The target is a helix-turn-helix type 11 domain-containing protein from Actinomycetota, possibly just one domain of it.

Target sequence: MNRTARLYALVEELRAAAPRPLTVAALAARFEISTRTVQRDLQALMQTGVPVRTTPGRGGGWSIAPEMTLPRSTSPPMKPRH

Starting nanobody, numbered sequentially rather than by an antibody scheme: QVQLVETGGGLVQAGGSLRLSCATSGFSISDAFGGWYRQAPGKERELVASITIDGNTNYADSVKGRFTISRDNAKNTISLEMNSLKPDDTAVYYCNIIRFDGDGSSNWGQGTQVTVSS

The two are predicted to dock like this:
Amino acid sequence: MNRTARLYALVEELRAAAPRPLTVAALAARFEISTRTVQRDLQALMQTGVPVRTTPGRGGGWSIAPEMTLPRSTSPPMKPRH
Amino acid sequence: QVQLVETGGGLVQAGGSLRLSCATSGFSISDAFGGWYRQAPGKERELVASITIDGNTNYADSVKGRFTISRDNAKNTISLEMNSLKPDDTAVYYCNIIRFDGDGSSNWGQGTQVTVSS
């Protein structure tokens, strides 16, 4: 899975678990990648404006706001936006 | 304990420059994501600039080429150099530090006012 596809899948995992947070370790296991790769992916999401949140402590982790939608950007070459 | 202190805000004329600094204490920023946000009255808070653990930077289109984010892990600071300031840059600027140790944590400063007069 390329990085762009993984970033979208990461958002979907966070959205599906909401409001329950997921740990870096849980995400690493689900995608079969290192914890460092998950950390880099989360940073990439934050840099693109995805509203990720942290919940510290036991039972904490990473989540996104329930109203999150996929970022609107220039569409792939398949179809115009309207 | 854990503390973020923003400095460097103030009143400046359009075209001028300011350097914001976010000094952290009680934790190391070596494994942290840093961001500067701003919020103008009546508007939503927006991400202005960010810097990853690896030093990769990103900027909002409205500030690209004018603002530079940097980190100094030895001094435990994240800074925002702001050049060619415009009245539209008037806002409260917030530093945000996100750590990836443990289950993660997010820390915000109290904000520093930047006012750009025409």

All structures and outcomes here are computer predictions, and none was checked by experiment.

## Trial 1: N58D

N58D ranked about the same as the starting design, which remained the current lead. In the binder's CDR2, aspartate lay against target Q47 just as asparagine had. Elsewhere, binder D31 gained a salt bridge to target R36, while binder T52 lost contact with target Q47.

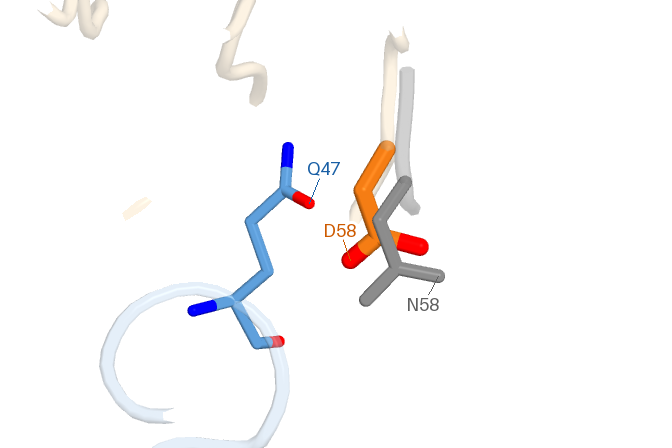
N58D beside target Q47, with the old side chain in gray, the new one in orange and target residues in blue. Only one of the repeated predictions is pictured each time, with dashes for its possible hydrogen bonds; the discussion ignores those that don't recur across predictions.

## Trial 2: F33I

With F33I, the design ranked far worse. The CDR1 phenylalanine had rested on target Q43, M46 and Q47, which line one face of a helix. The isoleucine variant could not be placed reliably on the target, perhaps because a shorter side chain that branches near the backbone cannot cover that face.

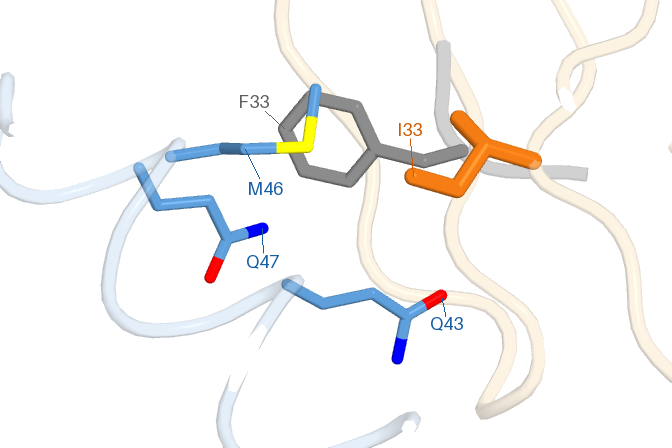
F33I with target Q43, M46 and Q47.

## Trial 3: F33M

F33M ranked better and became the current lead. Methionine touched the same target residues, Q43, M46 and Q47, and binder D103 in CDR3 gained a backbone hydrogen bond to target T54. A long, flexible side chain may have kept the ring's reach while letting the binder settle a little differently.

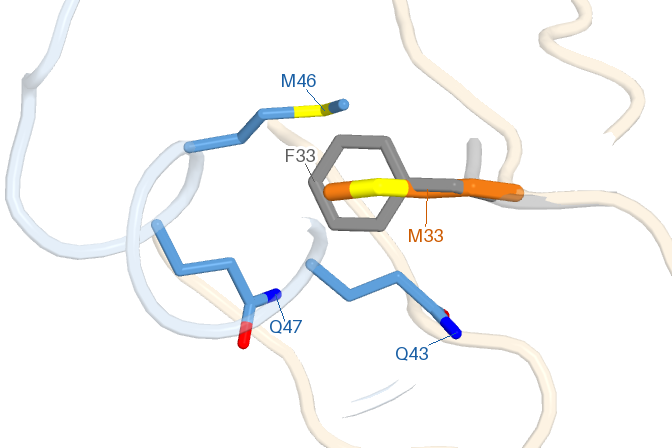
F33M with target Q43, M46 and Q47.

## Trial 4: F100L

F100L ranked worse than the current lead. In CDR3, F100 had packed against target Q39, L42, Q43, M46 and W62. Leucine made a backbone hydrogen bond to target Q39 but no longer reached L42 or M46, suggesting that it underfilled this hydrophobic patch. Binder I53 picked up target R36, while binder D103 lost its contacts with target T54 and G60.

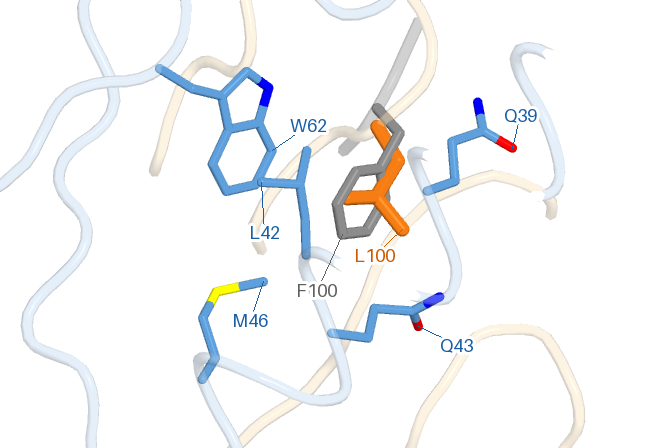
F100L among target Q39, L42, Q43, M46 and W62.

## Trial 5: N56Q

N56Q also ranked worse. Glutamine kept this CDR2 position's backbone hydrogen bond to target Q47, so the local contact did not explain the drop. Farther away, binder D103 and G104 lost their backbone hydrogen bonds to target T54, which may reflect a shift in how the binder sat.

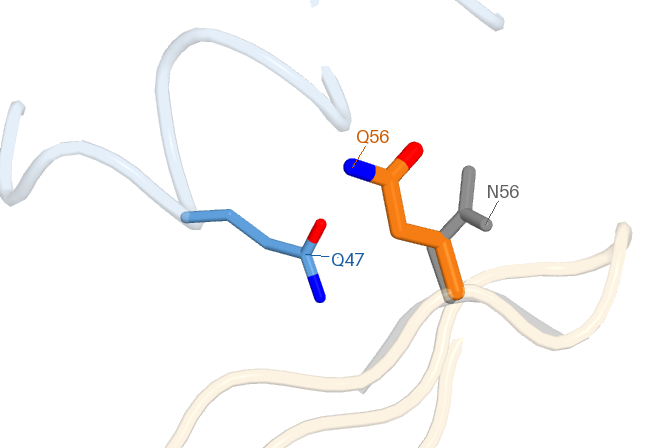
N56Q beside target Q47.

## Trial 6: D103P

D103P ranked far better and joined F33M in the current lead. Aspartate had touched target G60 and made a backbone hydrogen bond to target T54. Proline kept both and added packing on P56 and G57 in the target's loop. That glycine-rich surface probably suited a compact, uncharged residue better than a carboxylate, which is costly to strip of water.

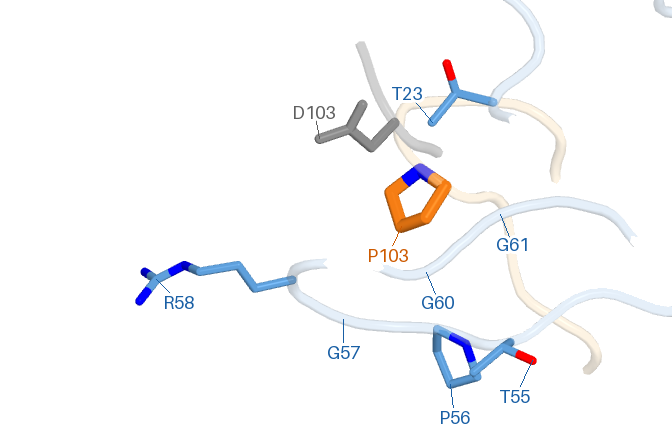
D103P beside target P56, G57, G60 and their neighbors.

## Trial 7: S50F

S50F ranked far worse. The CDR2 serine had hydrogen-bonded to target Q47, and with phenylalanine no dependable binding mode emerged. The substitution removed the hydroxyl and added a large ring, so lost hydrogen bonding, crowding or both could have been responsible.

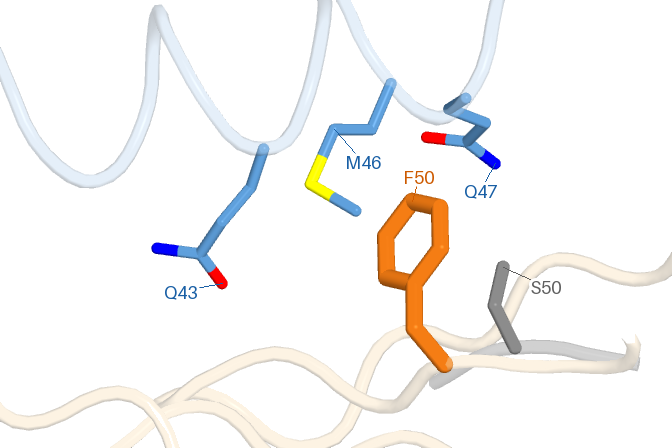
S50F near target Q43, M46 and Q47.

## Trial 8: M33N

After M33N, the design ranked far worse and its position on the target was uncertain. Methionine had covered target Q43, M46 and Q47. Asparagine is shorter and polar, so the result agreed with F33I in suggesting that this position needed reach and a sizable nonpolar surface.

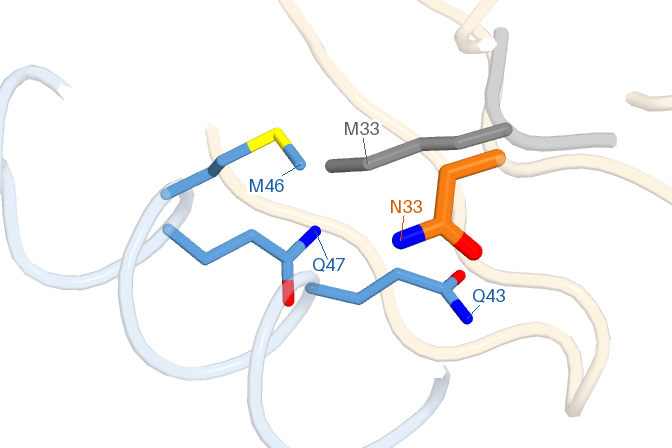
M33N laid onto the earlier design's pose, with target Q43, M46 and Q47.

## Trial 9: G104N

G104N ranked far worse than the current lead. This CDR3 glycine had made a backbone hydrogen bond to T54 on a target strand, whereas asparagine held no consistent contact. Binder P103 also came away from target T54, P56 and G60. The loop may have needed glycine's backbone freedom or lack of bulk to lie there.

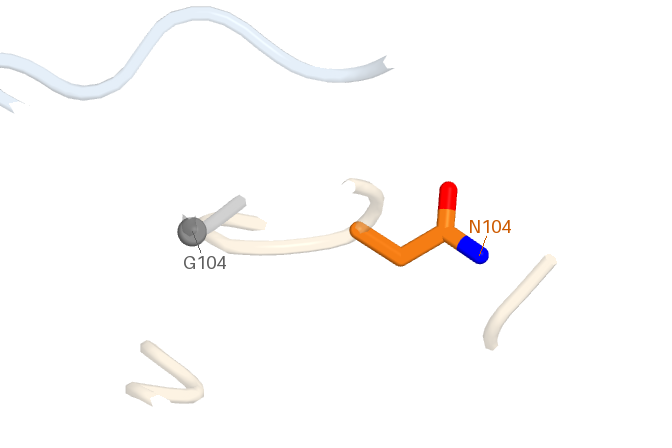
G104N with the old binder laid onto the new pose and no target residue near enough to draw.

## Trial 10: P103N

P103N ranked worse. Asparagine kept the backbone hydrogen bond to target T54 and the contact with target G60. It gave up proline's packing on target P56 and G57 for a hydrogen bond to the G57 backbone. Like the original aspartate, its polar end may have been a poorer match for this surface.

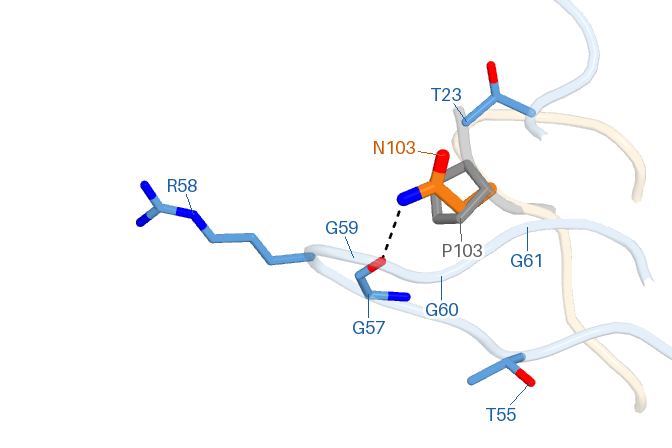
P103N beside target G57, G60 and their neighbors.

## Trial 11: I53F

I53F ranked better and was carried into the current lead with F33M and D103P. The CDR2 isoleucine had packed on target Q43 and made a backbone hydrogen bond to it. Phenylalanine kept both and extended along the target helix to R36, Q39 and R40. Aromatic rings can lie against the long stems and flat ends of arginine and glutamine, which plausibly explains the gain.

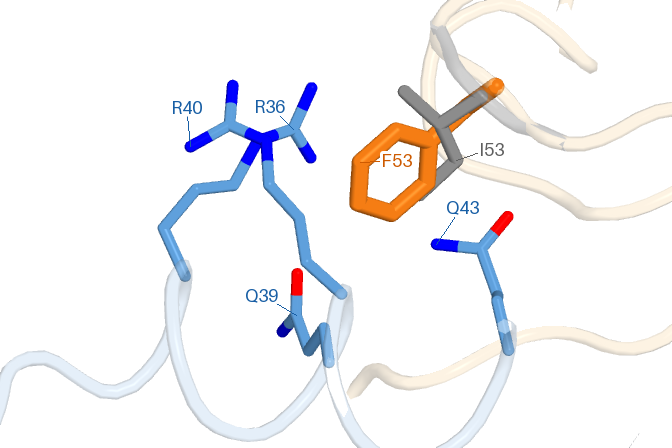
I53F with target R36, Q39, R40 and Q43.

## Trial 12: P103A

P103A left the ranking about where it was, so proline stayed. Alanine retained the backbone hydrogen bond to target T54 and the packing on target P56 and G60, losing only G57. Proline's rigid ring was apparently dispensable, at least with F53 present in the binder.

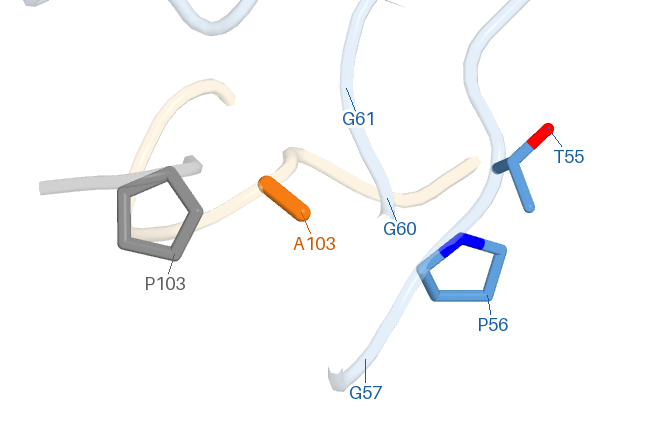
P103A beside target P56, G57 and G60.

## Trial 13: F100R

F100R ranked far worse, with no convincing arrangement of the complex. Phenylalanine had sat against target L42, M46 and W62, along with Q39 and Q43. Arginine would put a positive charge on that largely nonpolar patch, near target R36 and R40, which was probably unfavorable.

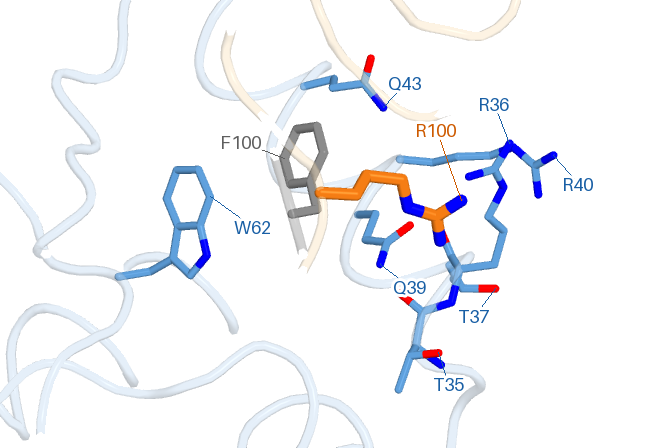
F100R laid onto the earlier design's pose, near target R36, Q39, R40, Q43 and W62.

## Trial 14: I51Y

With I51Y, the design ranked far worse and could not be docked with confidence. Binder I51 had only grazed target Q47, so the contacts offered little explanation. This residue at the base of CDR2 usually points into a nanobody's core, where tyrosine might have distorted the loop.

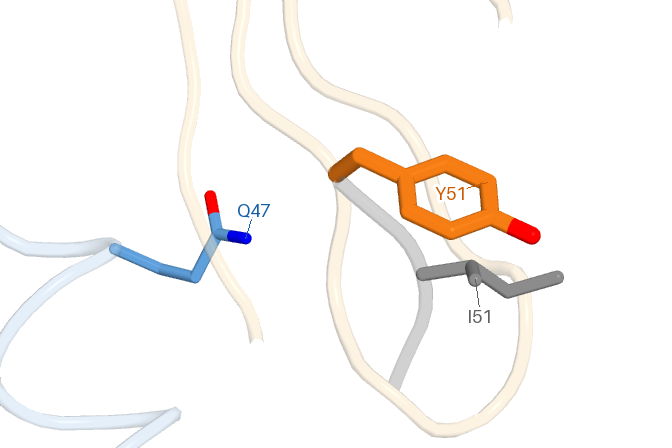
I51Y near target Q47.

## Trial 15: F100L

F100L, now made in a design that also carried D103P and I53F, ranked far worse. This time leucine gave no reliable complex to compare with phenylalanine's packing on target Q39, L42, Q43, M46 and W62. The gains elsewhere evidently did not make up for losing the ring.

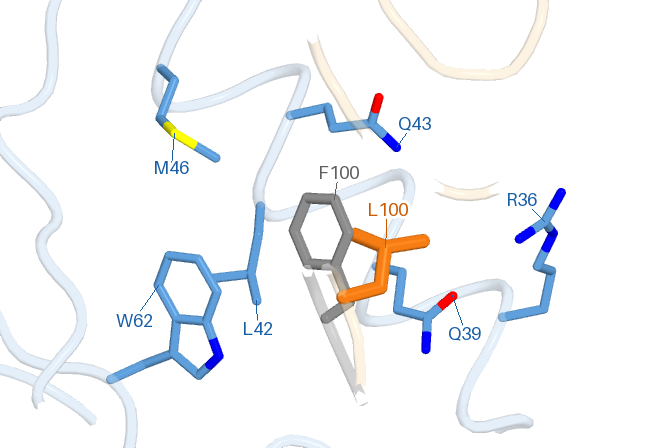
F100L laid onto the earlier design's pose, with target Q39, L42, Q43, M46 and W62.

## Trial 16: P103T

P103T ranked level with the current lead and was not kept. Threonine preserved the contacts with target T54 and G60 and traded packing on target P56 and G57 for a hydrogen bond to the G57 backbone. Asparagine had made the same trade and ranked worse, so contacts alone did not separate them. Threonine's methyl group, or the arrival of binder F53 in between, may have mattered.

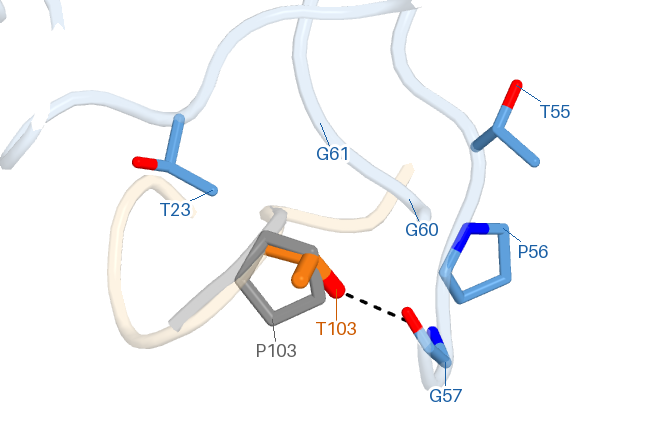
P103T beside target P56, G57 and G60.

## Trial 17: G104I

G104I ranked far worse. Glycine had supplied a backbone hydrogen bond to target T54, and the isoleucine variant found no well-defined placement. As with asparagine, the added side chain probably kept CDR3 from lying close to the target strand.

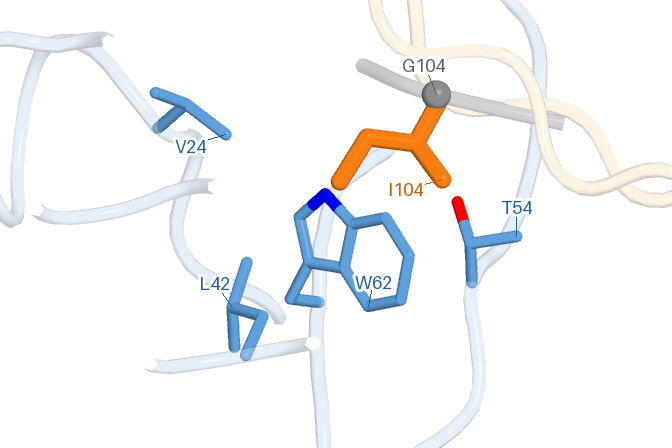
G104I laid onto the earlier design's pose, near target V24, L42, T54 and W62.

## Trial 18: G104L

G104L likewise ranked far worse. Leucine lost glycine's bond to target T54 without forming any stable contact of its own, and binder P103 slipped off target P56. Polar and hydrophobic replacements had now fared alike, pointing to space or backbone geometry as the constraint.

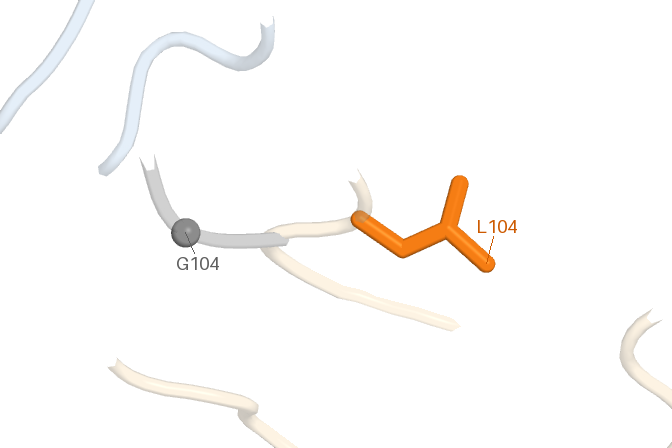
G104L with the old binder laid onto the new pose and no target residue near enough to draw.

## Trial 19: M33Y

M33Y made no clear difference to the ranking, and methionine was retained. Tyrosine covered the same target Q43, M46 and Q47, although binder D54 stopped packing on target R40 and binder I98 on target M46. Reach seemed to matter more than flexibility here. The contacts did not explain why tyrosine matched methionine when phenylalanine, in an earlier background, had trailed it.

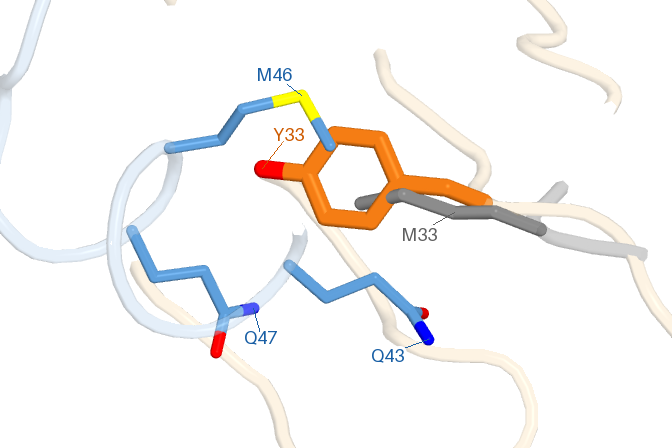
M33Y with target Q43, M46 and Q47.

## What the predictions favor

The best design overall was F33M + I53F + D103P, which ranked far better than the start and had a confidently predicted interface.

Final sequence: QVQLVETGGGLVQAGGSLRLSCATSGFSISDAMGGWYRQAPGKERELVASITFDGNTNYADSVKGRFTISRDNAKNTISLEMNSLKPDDTAVYYCNIIRFDGPGSSNWGQGTQVTVSS

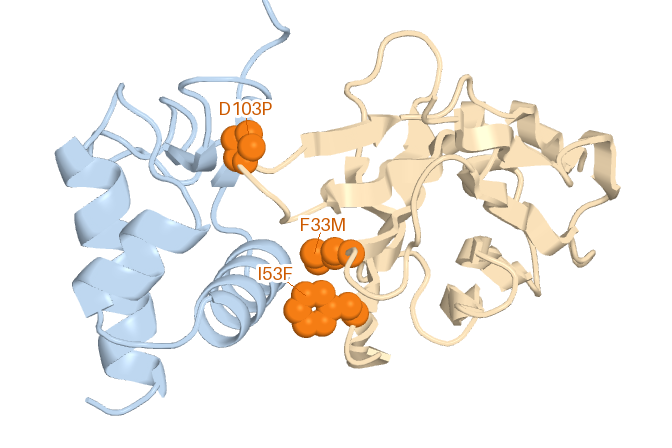
The whole final complex, with the target in pale blue, the binder in pale orange and the side chains changed from the start as orange spheres.

On the target's R36 to Q47 helix and neighboring W62, the predictions favored broad side chains: phenylalanine at binder position 100 over target L42, M46 and W62, phenylalanine at 53 along the target's arginines and glutamines, and methionine or tyrosine at 33. Binder I98 added packing on target M46 and W62, and binder D31 and D54 formed salt bridges with target R36 and R40, though none of these was varied. Around target Q47, the favored arrangement kept small polar residues at binder positions 50, 56 and 58.

At target T54 and the following loop, the predictions favored a close backbone approach, with glycine at binder position 104 and a compact, uncharged residue at 103: proline, alanine or threonine. They argued against aspartate or asparagine at 103, shorter side chains at 33, leucine or arginine at 100, and added bulk at 50, 51, 56 or 104.